Scientist: What surface does the binder cover?

Colleague: Mostly the face of a beta sheet, plus nearby loops, on an exosome protein from the Asgard group of archaea. Hydrophobic patches there lie among polar and charged side chains. The structures and binding effects we discuss are all computed, not measured.

Scientist: The target sequence is: MPVKEDPIQIKEIQFSTSAHATEDLQKVREALLNLLPEHLREKVEVRDTLITGHAGNEIHLLELKVSQKKAVKEILTYLGEQLNEYDAEKLGEEFEARIDQANCFYLRLNKQAAYTGQLVVDDSDNTIRLMIKFIIYKPNPTLIPKTLAAFGIIKKD

The starting binder, a 92-residue minibinder, is: GGKLSKEVREYGKKISSDRLISKSAEFLRYLQENASKEDVEEFPSAFLDFLEIFDRMAPNNKEAYRKAMYDLLEVFERLAKKQGFDVLDLLQ

Co-folded model of the target and the binder:
Amino acid sequence: MPVKEDPIQIKEIQFSTSAHATEDLQKVREALLNLLPEHLREKVEVRDTLITGHAGNEIHLLELKVSQKKAVKEILTYLGEQLNEYDAEKLGEEFEARIDQANCFYLRLNKQAAYTGQLVVDDSDNTIRLMIKFIIYKPNPTLIPKTLAAFGIIKKD
Amino acid sequence: GGKLSKEVREYGKKISSDRLISKSAEFLRYLQENASKEDVEEFPSAFLDFLEIFDRMAPNNKEAYRKAMYDLLEVFERLAKKQGFDVLDLLQ
Repeated sequence: MPVKEDPIQIKEIQFSTSAHATEDLQKVREALLNLLPEHLREKVEVRDTLITGHAGNEIHLLELKVSQKKAVKEILTYLGEQLNEYDAEKLGEEFEARIDQANCFYLRLNKQAAYTGQLVVDDSDNTIRLMIKFIIYKPNPTLIPKTLAAFGIIKKD
Repeated sequence: GGKLSKEVREYGKKISSDRLISKSAEFLRYLQENASKEDVEEFPSAFLDFLEIFDRMAPNNKEAYRKAMYDLLEVFERLAKKQGFDVLDLLQ
């Protein structure tokens, strides 16, 4: 496969979520790791930033970032395999609302479903945020949608 | 003062929530290692307020989101300047 002529690269995937004081931190950490193929879960670092407000209230911001090309492709393949058809169609229909000017594609996943090993798109509150960053070498508005579709993350009619 | 510069206000219209969260976490870590305790207390509170608005509100509640975002950016810019940084460089 001639990588040199590939007009698109996937730079990184980021996952982030907040663990509020009423939540079990280890369960929220497990929810993040469940979004990865099993063999990668012990190879990544979940960054934990404690944020304390004036009233003494606390949030743990948990972040996971993957930029190694092989791991990125494995994660995207896993996501496409685990997302149901309805969610993939929804993400495809909402593509323009989820892509930004920096070529980052965003989706949110249900945190409790993730804890049980299920990937469910959920745009309500208290979710896991997922960002996929692309690099485009030749401008073409179809490149990101085609790449996401090839992984099964979106589904076009 | 407490007034956000025009350049940062315009950038606030373009920055994604995820980028702002990531860069705010990086700056918080910097402050915890390099700033006095007095300087460090204001930023976590603004950051936490933004996260709670973001986590509790659908993406369509633009008024509350923008207020929380600009409150965070104002503190970010002020403290970045005190540390010798241009906040726009930190947010890239």

The first design combines R29S and F47V. Binder R29, in helix 2, lies against target R47, hydrogen-bonds to T49 and forms a salt bridge with E63. Binder F47, in helix 3, rests on target I51 and L61. Would binding suffer?

Colleague: Yes, it is predicted to suffer. S29 holds no lasting contact, and V47 only grazes target I51. Both are probably too short to reach as before, though the paired changes can't be separated.

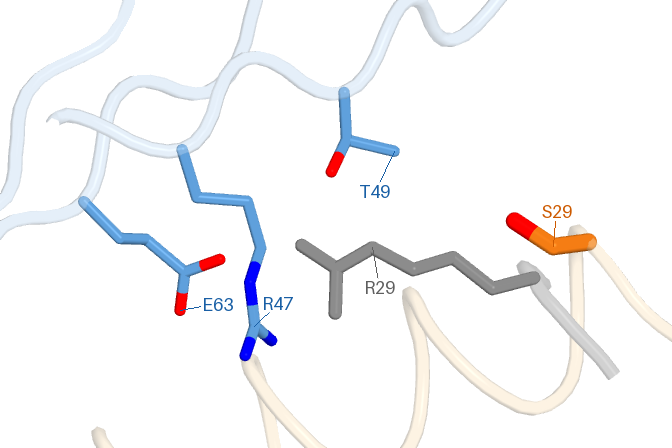
R29S beside target R47, T49 and E63, with the old side chain gray, the new one orange and target residues blue. In every panel, a dashed line is a polar contact in that particular model; the text follows the consensus of the predictions, so the two can differ.

Scientist: In helix 3, E41 brushes target H54 and E52 leans on target I59. Do E41I and E52P compromise recognition?

Colleague: Yes, severely in the prediction, which finds no reliable binding arrangement. Proline may disturb the helix, but E41I could also contribute.

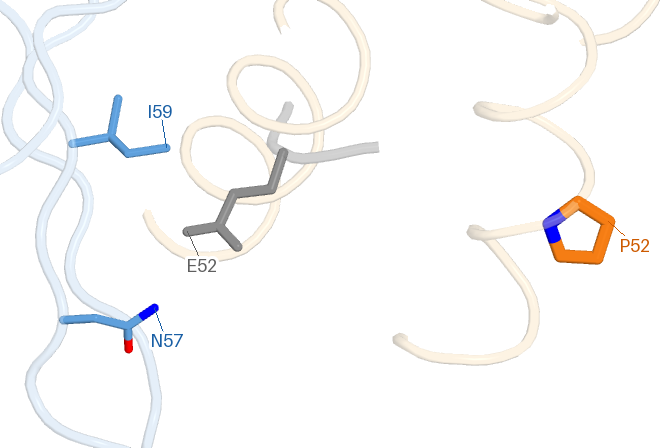
E52P near target N57 and I59, with the variant laid onto the earlier design's pose.

Scientist: Next are Q32I and F47A. Q32, in helix 2, skims target L50, while F47 covers target I51 and L61. Is this an improvement over the running best?

Colleague: No, it's a large predicted step backward, with no dependable placement on the target. Removing the ring may uncover that hydrophobic patch, although Q32I may share the blame.

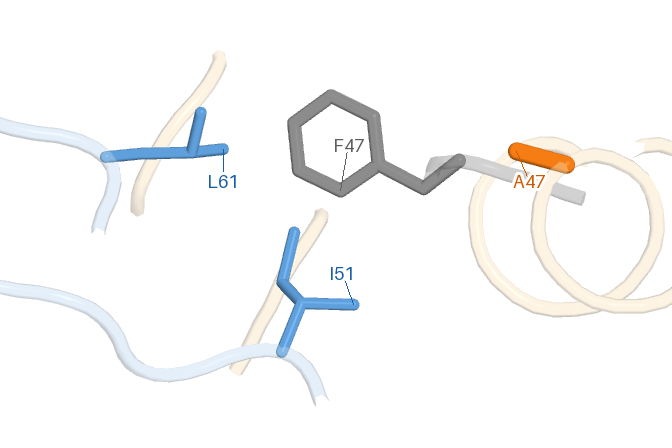
F47A beside target I51 and L61.

Scientist: P44, in helix 3, lightly touches target I51 and T52. Is P44S likely to be harmful?

Colleague: No, it is predicted to be strongly beneficial, and this becomes the running best. S44 hydrogen-bonds to the backbone of target T52. Serine offers hydrogen-bond donors that proline lacks, which plausibly suits an exposed stretch of strand.

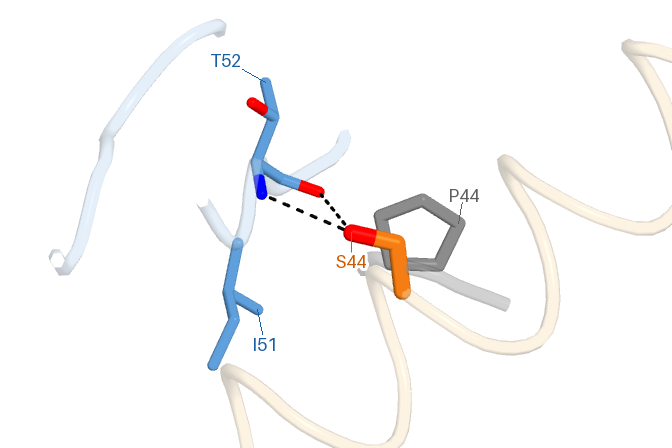
P44S beside target I51 and T52.

Scientist: D55, in helix 3, hydrogen-bonds to target S18 and H20, pairs backbone to backbone with N126, and forms a salt bridge with R129. True or false: D55N would favor binding.

Colleague: False; it is predicted to disfavor binding heavily. The binder shifts, and N55 trades those partners for a backbone hydrogen bond to target R108. Asparagine is nearly the same size but neutral, so the charge seems important.

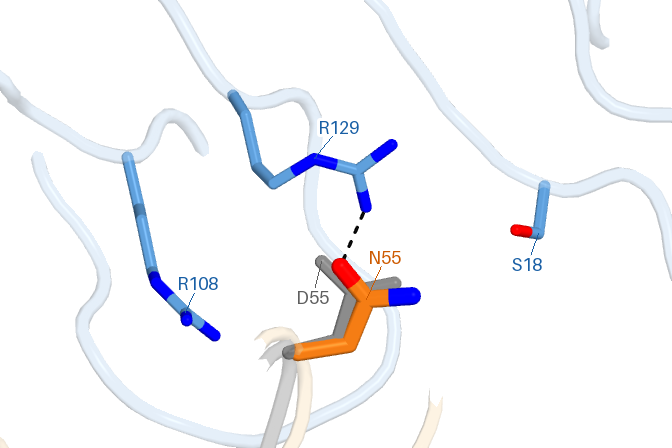
D55N with target S18, R108 and R129, the old binder laid onto the new pose.

Scientist: K14, in helix 1, just reaches target Q101, and D55 sits in that polar network. With K14L and D55E, would binding suffer?

Colleague: Yes, modelled binding weakens. L14 has no stable partner. E55 keeps its links to target S18, N126 and R129 but loses H20. The longer acid may fit less well, though K14L clouds that reading.

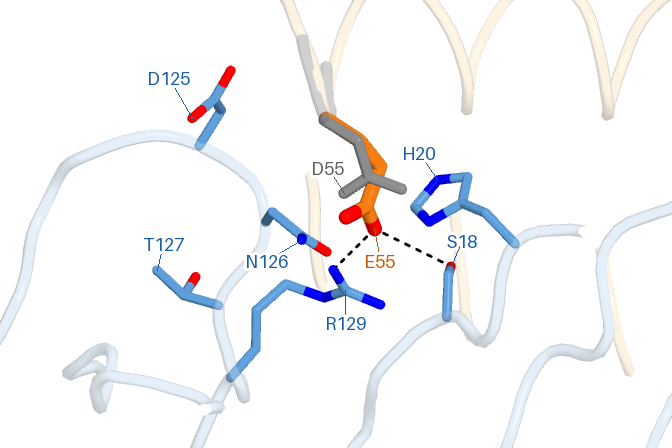
D55E among target S18, H20, N126 and R129.

Scientist: E41 grazes target H54, and in the running best F47 lies on target I51. Do E41S and F47E compromise recognition?

Colleague: Yes, predicted recognition is poorer. Both new residues keep those contacts, and binder S45 gains a hydrogen bond to the backbone of target H54. The contacts don't explain the decline, but putting a charge against a hydrophobic patch may be costly.

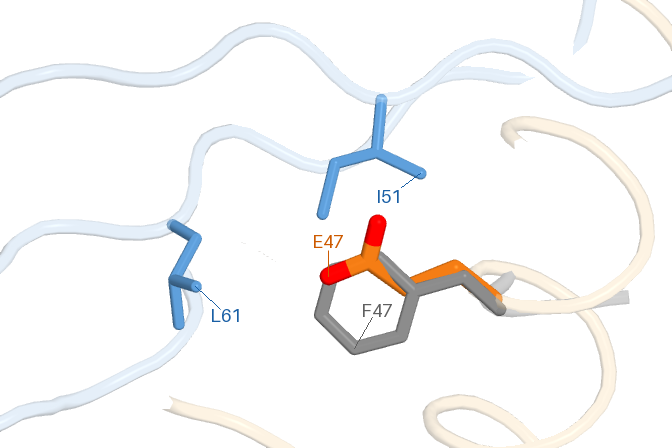
F47E beside target I51 and L61.

Scientist: R29 engages target R47, T49 and E63, while L51, in helix 3, sits against target I59. Is R29Y with L51A an improvement?

Colleague: No, it's a big step backward in the model. Y29 finds no consistent partner, and A51 hardly reaches target I59. Losing the salt bridge, the hydrophobic packing or both could account for it.

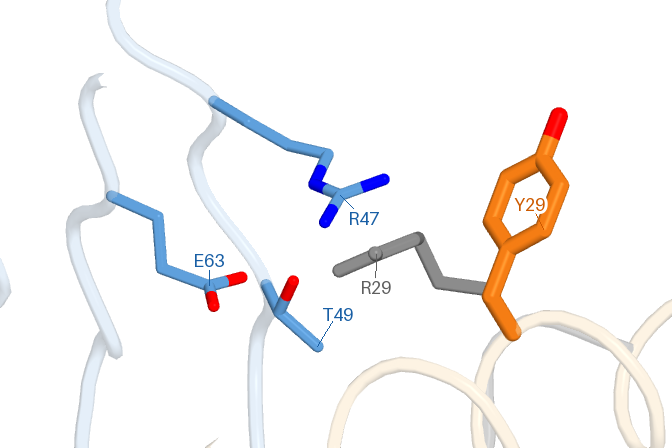
R29Y beside target R47, T49 and E63.

Scientist: S16, in a binder loop, touches and hydrogen-bonds to target Y106, and R29 has its usual partners, target R47, T49 and E63. Are S16D and R29P likely to be harmful?

Colleague: Yes, the prediction is very unfavorable. D16 keeps target Y106 but sits near the like charge of D100. P29 loses the arginine's contacts, and binder S44 loses its hydrogen bond. Repulsion, lost bonds and a strained helix are all possible causes.

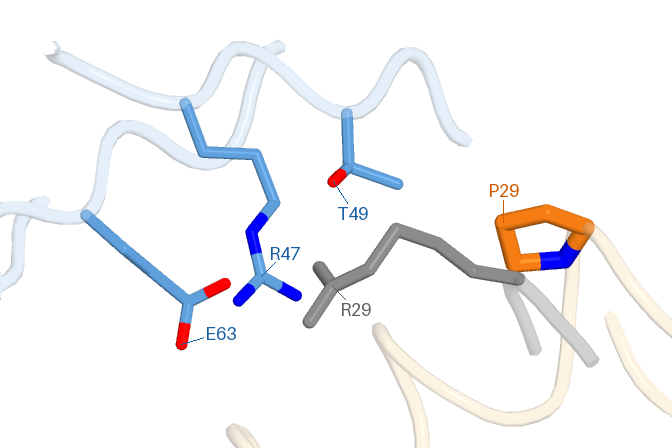
R29P beside target R47, T49 and E63.

Scientist: Now R29S comes alone, at the arginine bonded to target T49 and E63. True or false: it would favor binding.

Colleague: False; predicted binding falls sharply. S29 makes no persistent contact. With the change isolated, the arginine's reach and bonds appear to outweigh any repulsion from target R47.

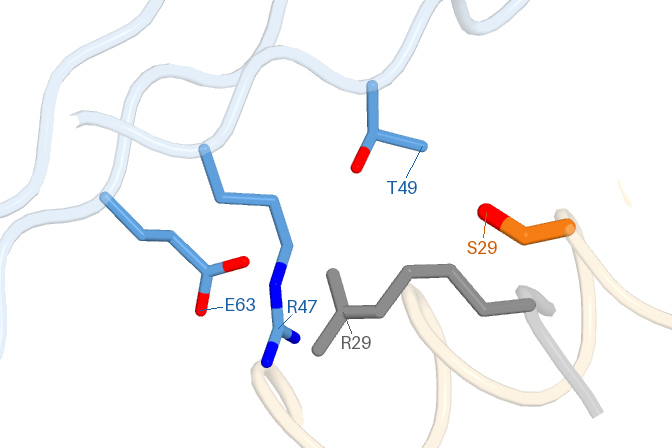
R29S as a single change, beside target R47, T49 and E63.

Scientist: K14 has only its glancing contact with target Q101. If K14R were made, would binding suffer?

Colleague: No, it is expected to hold steady, and the running best stays. R14 has no regular partner, suggesting this position adds little to the interface.

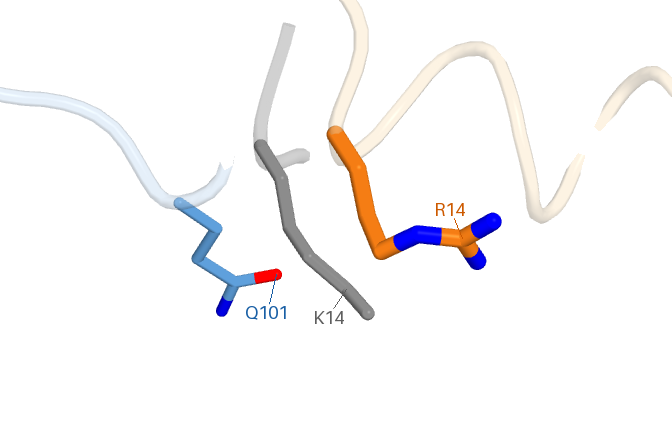
K14R near target Q101.

Scientist: R29 bonds to target T49 and E63. L48, in helix 3, spreads over target I51, T52, G53, N57, E58 and I59. Do R29K and L48I compromise recognition?

Colleague: Yes, greatly, according to the model. K29 keeps the charge but no firm contact, and I48 retains only target I51 and I59. Lysine may be unable to mimic arginine's broad hydrogen-bonding tip, though neither change is isolated.

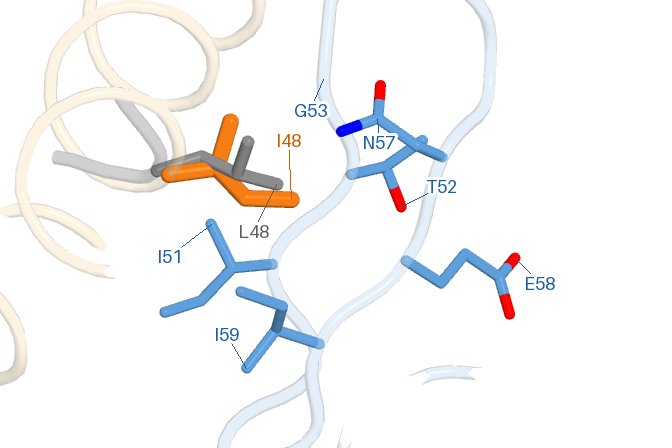
L48I beside target I51, T52, G53, N57, E58 and I59.

Scientist: R19, in helix 2, forms a salt bridge with target D100 but lies near the positive K133. L48 covers that same stretch from target I51 to I59. Is R19K with L48A an improvement?

Colleague: Yes, a predicted improvement, and the new running best. K19 keeps the salt bridge without the close approach to target K133. A48 makes only light contact, while binder D55 now also rests on target N126. Less repulsion or easier seating of helix 3 might explain it, so neither change gets sole credit.

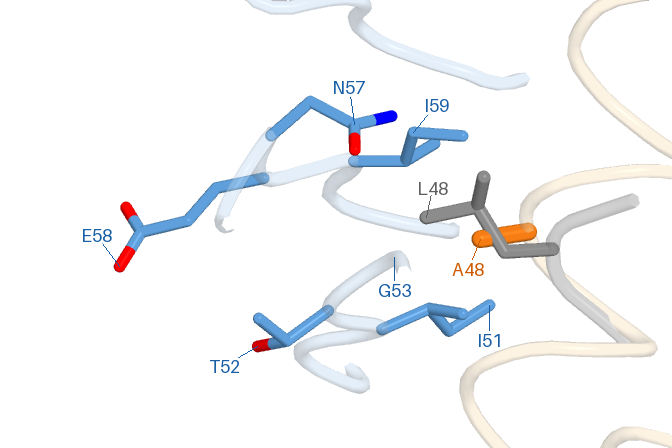
L48A beside target I51, T52, G53, N57, E58 and I59.

Scientist: In helix 3, E52 now hydrogen-bonds to target N57 and leans on I59, while F54 lies against target R108 and R129. Are E52P and F54L likely to be harmful?

Colleague: Yes, likely harmful by the prediction. P52 keeps target I59 but loses the hydrogen bond, and L54 merely brushes target R108. An aromatic ring may suit those arginines better. The binder still docks, so proline at 52 doesn't always prevent that.

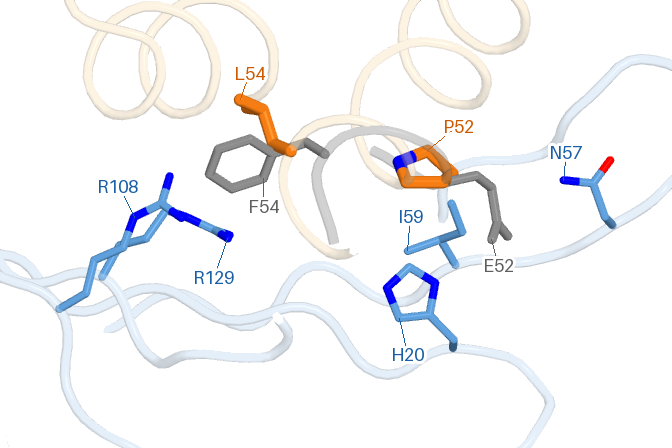
E52P and F54L near target H20, N57, I59, R108 and R129.

Scientist: A48 skims target I51, T52, G53 and I59, and D55 engages target S18, H20, N126 and R129. True or false: A48V with D55R would favor binding.

Colleague: False; expected binding drops steeply. V48 presses more fully on target I51, T52 and G53, but R55 keeps only a contact with target H20. Reversing the charge near target R129 is a plausible cause, consistent with D55N, though valine may contribute.

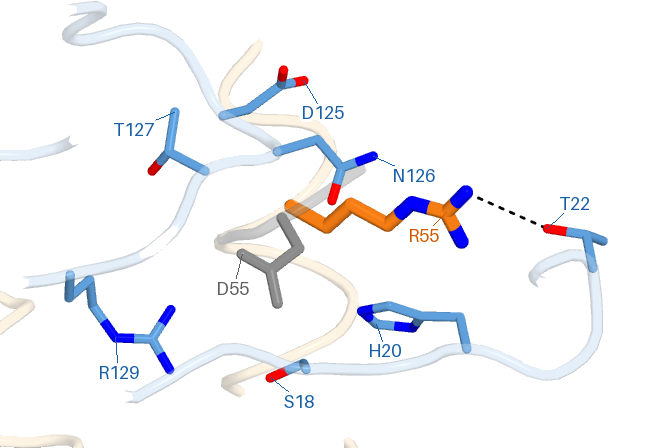
D55R among target S18, H20, N126 and R129.

Scientist: In helix 2, A25 just touches target L61 and E63, and L28 grazes target T49, L50 and I51. With A25G and L28V, would binding suffer?

Colleague: No, predicted binding actually improves, and both changes are carried forward. G25 faintly touches target L61, and V28 target T49. Binder R29 now also rests on target T49, and binder Q32 hydrogen-bonds to the backbone of target L50, although S44's hydrogen bond disappears. Smaller side chains may let the helix settle closer.

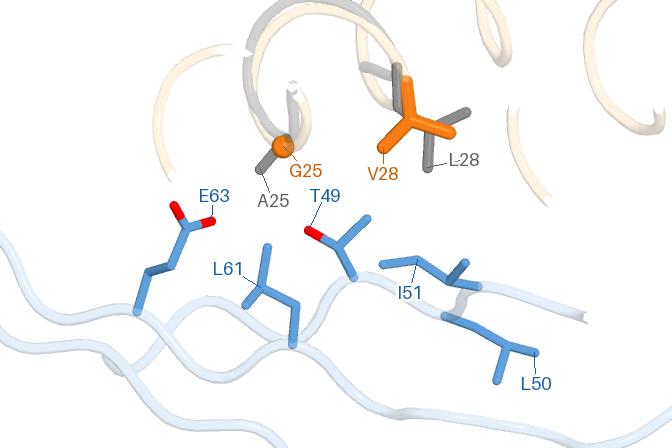
A25G and L28V near target T49, L50, I51, L61 and E63.

Scientist: Which design is best overall?

Colleague: That one, carrying R19K, A25G, L28V, P44S and L48A. It is predicted to bind far better than the start, with a confidently modelled interface. Its sequence is: GGKLSKEVREYGKKISSDKLISKSGEFVRYLQENASKEDVEEFSSAFADFLEIFDRMAPNNKEAYRKAMYDLLEVFERLAKKQGFDVLDLLQ

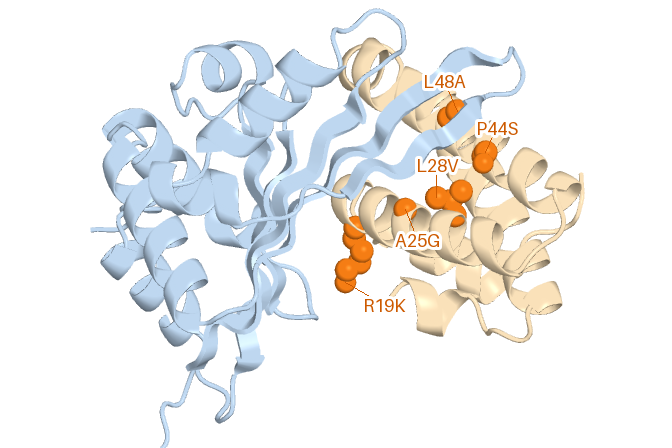
The final complex, with the target pale blue, the binder pale orange and side chains that differ from the start as orange spheres.

Scientist: What does this target want from a binder?

Colleague: The predictions most clearly favor arginine at binder position 29, reaching target T49 and E63, and aspartate at 55, beside target H20 and N126, although its salt bridge to R129 is absent from the final model. Serine is strongly preferred to proline at 44, even though its hydrogen bond doesn't persist.

On evidence from paired changes, they favor hydrophobic F47 and L51 over target I51, L61 and I59, aromatic F54 against target R108, and lysine at 19 facing target D100. The binder's Q32, S45 and E52 supply hydrogen bonds, while smaller side chains appear welcome at 25, 28 and 48.

They argue against replacing R29, or neutralizing or reversing the charge at 55, and more tentatively against shrinking or charging F47 and putting proline within the contacting helices.